# A nanobody interface on a DUF1844 domain

A largely helical protein surface that mixes acidic, basic and nonpolar side chains poses a problem of chemical matching: a binder must cover the nonpolar groups without stranding polar ones away from water. The target here was such a protein, a DUF1844 domain-containing protein from Starkeya sp. ORNL1, and the binder was a nanobody. All structures and binding effects below are predictions from models, not experimental observations.

Target sequence: MPFSNKGYDPETIAYLVQCLDVAMETACRVTGSPPSDDLRKRLALALMEGADTDLGNQDDLIDFALRSLPELRSRLAN

Starting nanobody: DVQLVESGGGLVQPGGSLRLSCAASESNISNMRIAWYRQGPGEQRELVAVIGSQDGIYYADSVKGRFTISRDNAKNMVYLLMSNLRPEDTAVYYCNRRRRGPWGQGTQVTVSS

The two are predicted to dock like this:
Amino acid sequence: MPFSNKGYDPETIAYLVQCLDVAMETACRVTGSPPSDDLRKRLALALMEGADTDLGNQDDLIDFALRSLPELRSRLAN
Amino acid sequence: DVQLVESGGGLVQPGGSLRLSCAASESNISNMRIAWYRQGPGEQRELVAVIGSQDGIYYADSVKGRFTISRDNAKNMVYLLMSNLRPEDTAVYYCNRRRRGPWGQGTQVTVSS
Repeated sequence: MPFSNKGYDPETIAYLVQCLDVAMETACRVTGSPPSDDLRKRLALALMEGADTDLGNQDDLIDFALRSLPELRSRLAN
Repeated sequence: DVQLVESGGGLVQPGGSLRLSCAASESNISNMRIAWYRQGPGEQRELVAVIGSQDGIYYADSVKGRFTISRDNAKNMVYLLMSNLRPEDTAVYYCNRRRRGPWGQGTQVTVSS
């Protein structure tokens, strides 16, 4: 699991897994691409980075993660 | 680990602009998530902006449209350009890799008429 061994408690891991599932679904829908391990790893990294900064609510965190991918930035509305 | 130093603060009138700098000596920060926080008088430290390792960007609602975070990898710097400053922006500003620290001394921004 991308969030294991990062110092997160179990509740935070469950939260990040839920965020990752939503982000993956959105990314695949917007790009028309199937899920991949590379996409999952990049989104997981962005989610951890946002979580480690106290970044906003869940919607803000997912949006930050999606916009960390170059292929999504121009396709997502501001 | 990586020591970050904030600079560029000062006294400015409402509506004015300042550019804050976040620097690291001897360490490359070009692939690092860097965040700006601020702490006003008697307030808790709050997140202002984030630039992620993959160059994703986040702004707190209170600064959207007025502040710009950017990175200059050639100079190994992260910046926070603050425009249209308001008295509510008065705070000590910190840049950091992690919310728990270690924190630098910060740079004071005072917006006063």

Residues are numbered sequentially along each chain, not by an antibody scheme. Each candidate was made from the current lead, initially the starting nanobody, and compared with it. All substitutions were in the binder.

## CDR3 and the contacts around target Glu49

Arg99Tyr, in CDR3, was expected to weaken binding greatly. The arginine had formed a backbone-to-backbone hydrogen bond with target Asp52 and a salt bridge with target Asp54, lying against both. Tyrosine cannot supply that charge, which may have mattered, although the candidate gave no reliable complex to inspect.

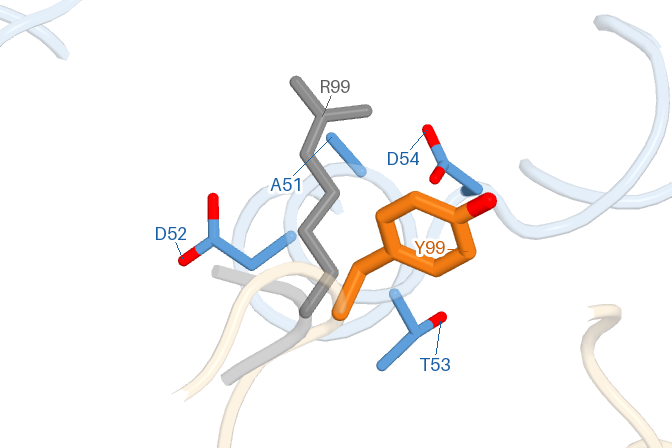
Arg99Tyr overlaid on the earlier pose near target Asp52 and Asp54, with the old side chain gray, the new one orange and target residues blue. Here and below, any dashes link polar atoms that lie close in one sampled model; only those that persist from model to model count as bonds in the text.

With Ala35Val in CDR1 and Ser53Arg in CDR2, predicted binding suffered badly. Binder Ala35 had rested on target Thr53, while binder Ser53 had hydrogen-bonded to target Glu49 through both backbone and side chain. Both replacements added bulk at existing contacts, but the uncertain placement left their separate effects unknown.

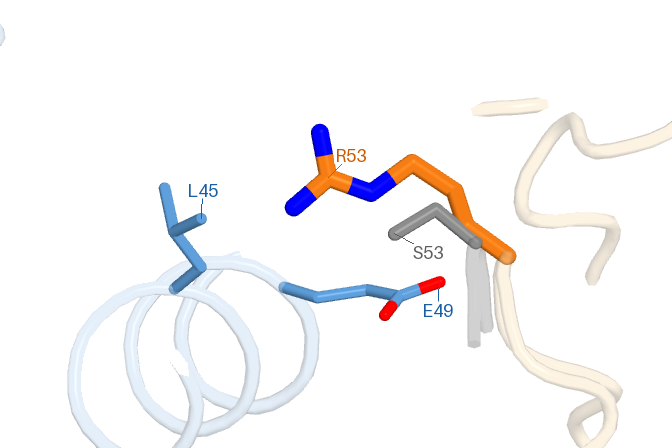
Ser53Arg beside target Leu45 and Glu49.

Modeling suggested that Asp55Glu with Gly56Arg, both in CDR2, loosened binding considerably. Binder Asp55 had only grazed target Arg73, and binder Gly56 had sat at the fringe of target Phe64, Arg67, Ser68 and Arg73. No dependable arrangement emerged; repulsion between the new arginine and the target's arginines was one possible cause.

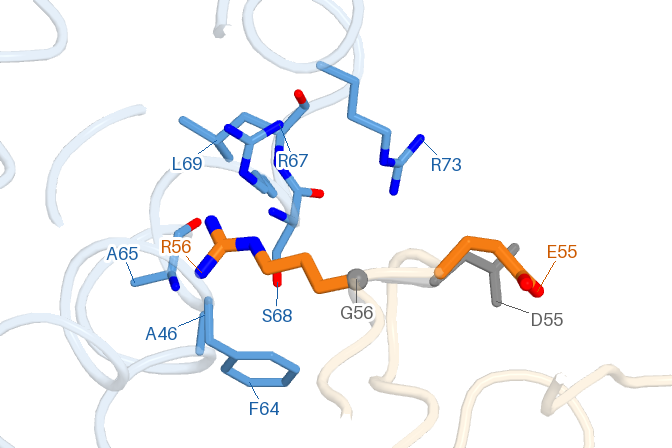
Gly56Arg and Asp55Glu overlaid on the earlier pose near target Phe64, Arg67, Ser68 and Arg73.

Arg99Glu was classed as strongly affinity-reducing in the prediction. It exchanged the salt-bridge partner of target Asp54 for a carboxylate, next to target Asp52 as well. Like charges plausibly repelled, though the model could not place this binder with confidence.

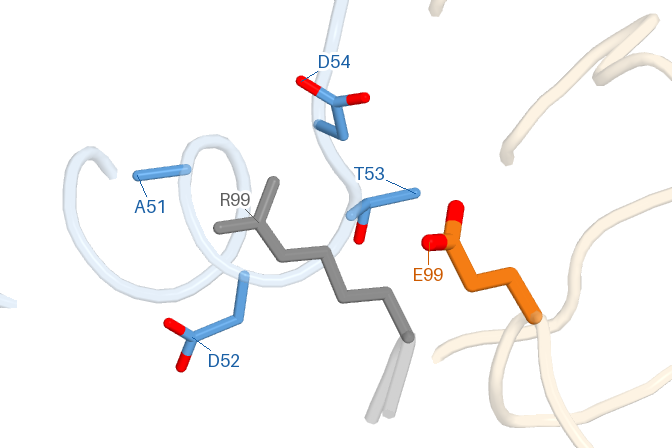
Arg99Glu beside target Asp52, Thr53 and Asp54.

Carrying Ser53Ala, the binder was greatly impaired in predicted binding. No trustworthy complex was obtained. Because this substitution removed only the hydroxyl, it suggested that the side-chain hydrogen bond to target Glu49 helped anchor CDR2.

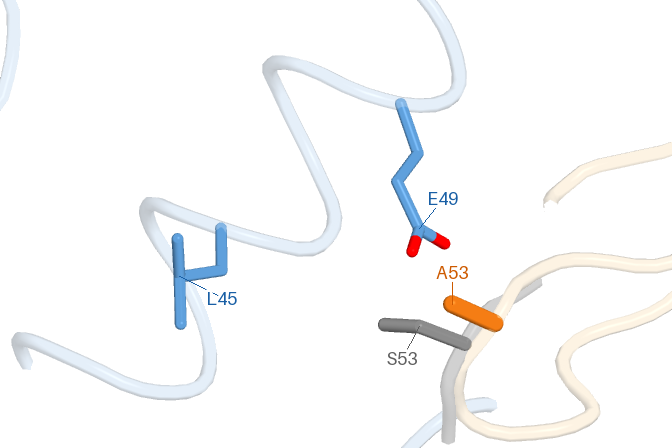
Ser53Ala beside target Leu45 and Glu49.

Our calculations indicated that Ser53Arg with Gly56Val strongly disfavored complex formation. Arginine could in principle pair with target Glu49, but it is far longer than the serine that had bonded there, and valine introduced branching near target Phe64. Without a settled pose, neither could be singled out.

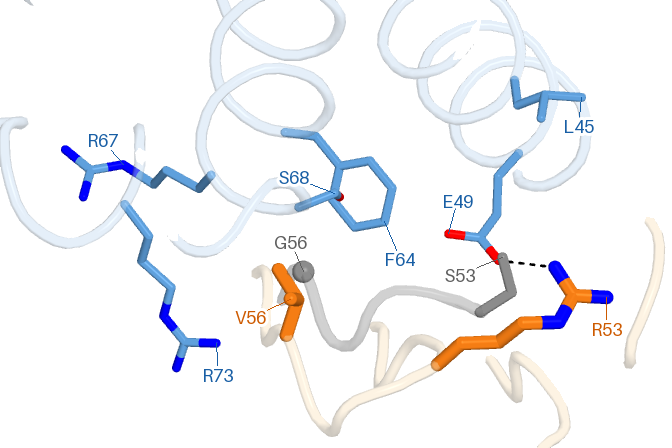
Gly56Val and Ser53Arg with target Glu49, Phe64, Arg67 and Ser68.

## CDR2 and the surface around target Phe64

Gly52Ile with Gly56Ser was expected to weaken binding markedly. Binder Gly52 had made only marginal contact with target Glu49 and Phe64, and Gly56 had been similarly peripheral. Replacing both glycines might have crowded the loop or restricted its backbone, but the complex was too uncertain to tell.

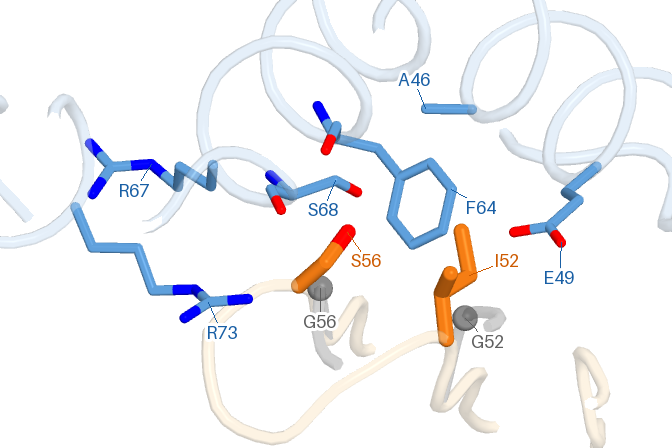
Gly52Ile and Gly56Ser overlaid on the earlier pose near target Glu49, Phe64, Arg67 and Ser68.

As for Ile57Phe with Tyr58Trp, predicted binding suffered. Binder residue 57 only brushed target Phe64, before and after. Tyr58 had lain against target Leu55 and Asp60; tryptophan kept Leu55 but traded Asp60 for Phe64, and binder Val50 gained contact with Leu55. The added nonpolar contact brought no net benefit, perhaps because tyrosine better suited the partly polar edge of this patch.

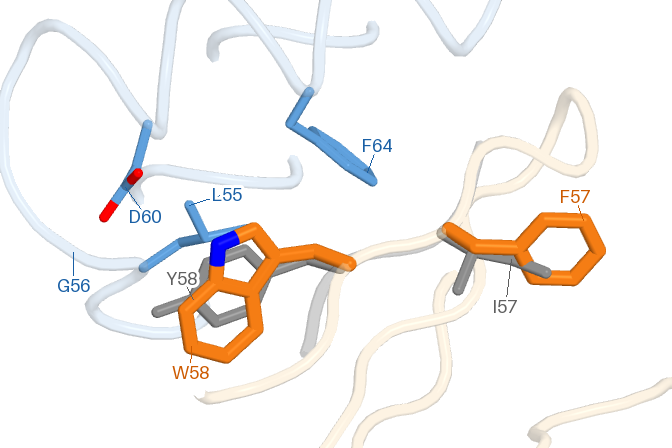
Tyr58Trp and Ile57Phe beside target Leu55, Asp60 and Phe64.

The model suggested that Gly56Ile alone loosened binding severely. In place of glycine's slight contacts with target Phe64, Arg67, Ser68 and Arg73, no credible interface appeared. A branched hydrocarbon probably suited this largely polar neighborhood poorly.

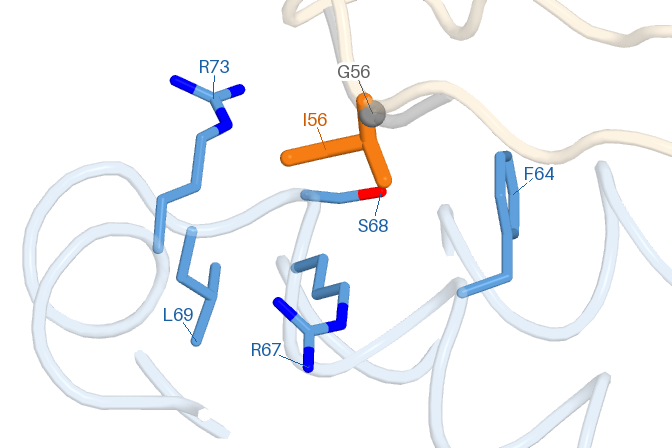
Gly56Ile overlaid on the earlier pose near target Phe64, Arg67, Ser68 and Arg73.

Gly56Leu was predicted to be strongly affinity-reducing, and its placement was likewise unresolved. Leucine branches farther from the backbone than isoleucine, so the position of the branch was unlikely to be the whole problem. Neither side chain could hydrogen-bond to the nearby target groups.

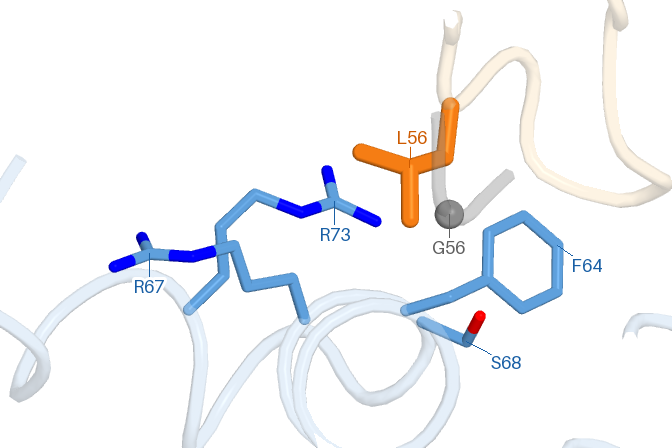
Gly56Leu beside target Phe64, Arg67, Ser68 and Arg73.

## Contacts across the three CDRs

Carrying Gly56Asn and Arg99Tyr, the binder was improved in predicted binding, and this candidate became the current lead. Where glycine had scarcely reached the target, Asn56 hydrogen-bonded to the backbone of target Phe64 and nestled against Phe64, Arg67 and Ser68. Tyr99 gave up the salt bridge but kept the backbone bond to target Asp52, contacting Asp52, Thr53 and Asp54. Binder Arg33 lost its hydrogen bond to the backbone of target Glu49.

Since Arg99Tyr alone had fared far worse, Asn56 appeared to make the difference, probably because its amide added polar bonding along with packing. Asn56 was never tested with Arg99, so whether tyrosine helped or was merely tolerated remained open.

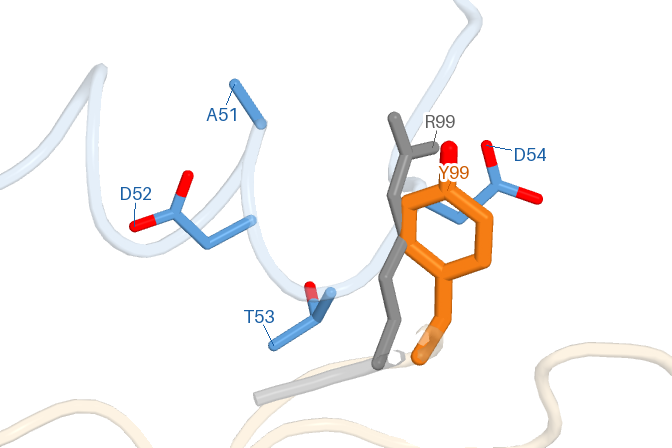
Arg99Tyr beside target Asp52, Thr53 and Asp54.

Our calculations indicated that Arg33Ala, in CDR1, favored complex formation, and it joined Asn56 and Tyr99 in the current lead. Arg33 had by then been lying against target Glu49 and Thr53, with a salt bridge to Asp52. Alanine retained only the Glu49 contact, and binder Leu47 lost touch with target Thr53. These losses did not explain the gain. Possibly the cost of ordering and desolvating a long charged side chain had outweighed its interactions.

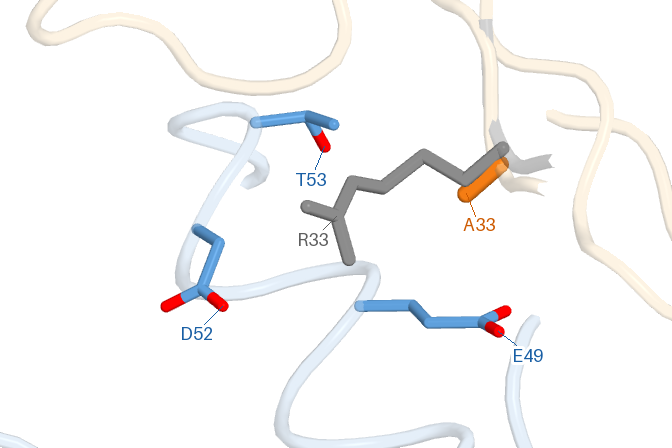
Arg33Ala beside target Glu49, Asp52 and Thr53.

Tyr58Met was expected to weaken binding greatly. The tyrosine had covered target Leu55 and Asp60, whereas the methionine candidate had no well-defined position on the target. A flexible thioether probably could not stand in for a flat ring with a polar tip.

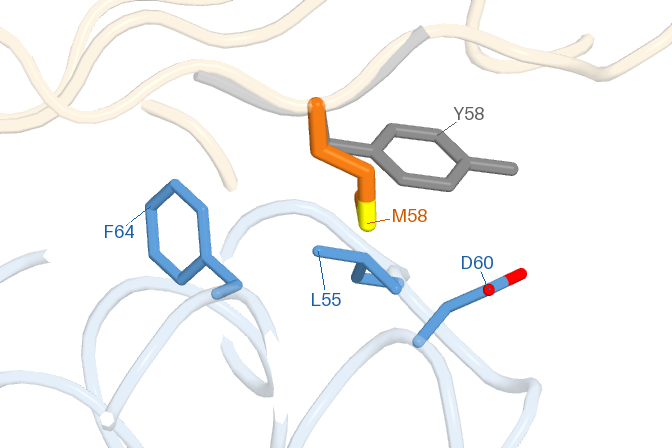
Tyr58Met overlaid on the earlier pose near target Leu55, Asp60 and Phe64.

With Asn56Asp and Tyr99Ser, predicted binding suffered heavily, and no reliable complex was found. Aspartate resembles asparagine in shape but lacks the amide donor that presumably bonded to the backbone of target Phe64. Serine removed the ring that had rested on target Asp54. Either substitution, or both, could have been responsible.

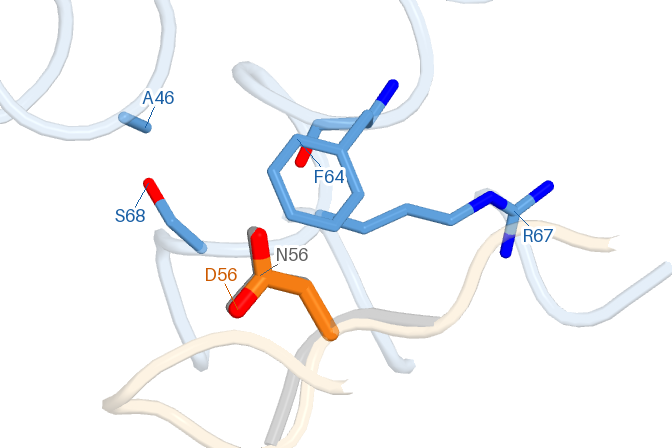
Asn56Asp overlaid on the earlier pose near target Phe64, Arg67 and Ser68.

## CDR1 against target Thr53

The modeled complex suggested that Ala35Val, now made alone, loosened binding considerably. Valine lay against target Thr53 just as alanine had, and binder Leu47 regained contact with that threonine. The contacts offered no clear cause, though a branched side chain may have crowded a close fit.

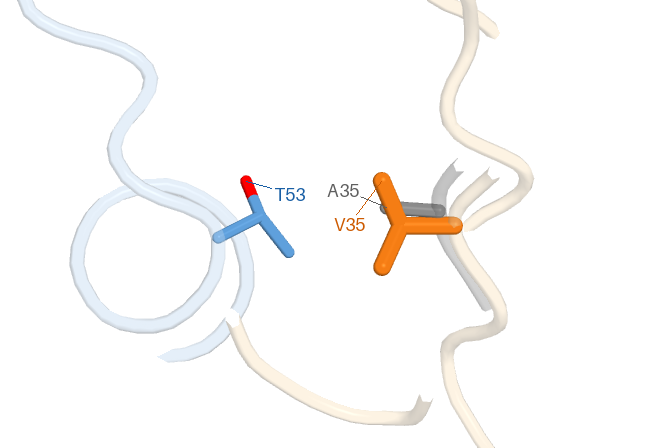
Ala35Val beside target Thr53.

Ala35Asn was affinity-reducing in the prediction, though less so than valine. It too kept the contact with target Thr53 and restored that of binder Leu47, while its amide gained no hydrogen bond to the target. That both a polar and a nonpolar replacement fell short pointed to size as the likely constraint.

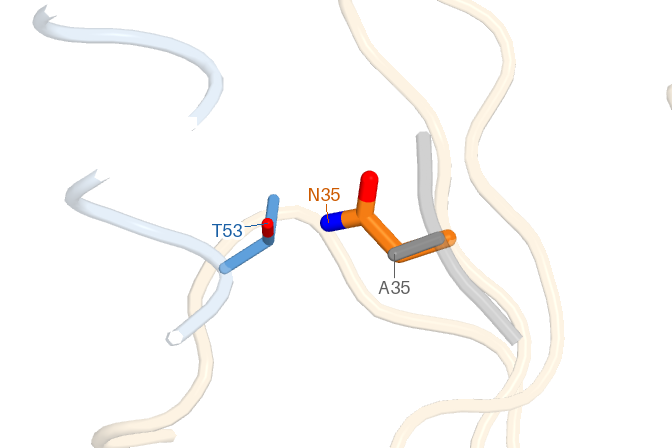
Ala35Asn beside target Thr53.

## The interface as a whole

The best design carried Arg33Ala, Gly56Asn and Arg99Tyr. Its predicted binding was far better than that of the starting nanobody, and its interface was modeled with confidence.

Final nanobody: DVQLVESGGGLVQPGGSLRLSCAASESNISNMAIAWYRQGPGEQRELVAVIGSQDNIYYADSVKGRFTISRDNAKNMVYLLMSNLRPEDTAVYYCNRRYRGPWGQGTQVTVSS

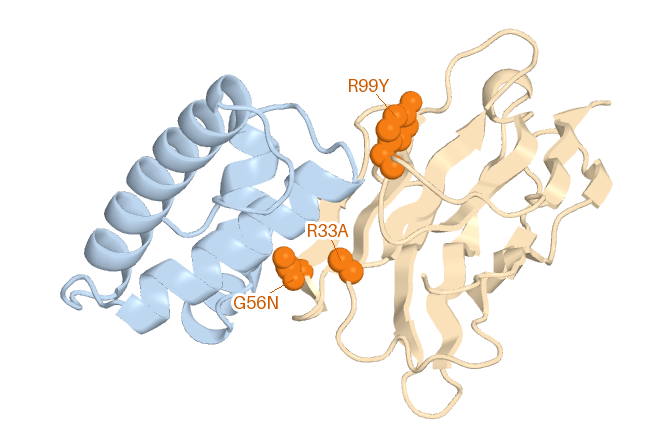
The whole final complex, with the target pale blue, the binder pale orange and side chains that differ from the start shown as orange spheres.

The predictions favored compact, neutral hydrogen-bonding side chains in CDR2: serine at binder position 53 for target Glu49, and asparagine at 56 for the backbone of target Phe64. They favored tyrosine at 58 over target Leu55 and Asp60, and alanine at both 33 and 35, against target Glu49 and Thr53 respectively. Binder residue 99 held target Asp52 through its backbone, and tyrosine served there when accompanied by Asn56.

Other binder contacts persisted but were never varied. Framework Tyr37 hydrogen-bonded to the backbone of target Thr53, Leu47 met target Leu55, Val50 lay against target Thr53 and Phe64, and Gln54 contacted target Ser68 and Arg73.

The models argued against enlarging binder position 35, removing the hydroxyl at 53, placing branched hydrocarbons at 56, using methionine at 58, or bringing a negative charge to 99. Although this site was rich in acidic residues, the favored design did without the salt bridges of Arg33 and Arg99, relying instead on close packing and well-placed hydrogen bonds.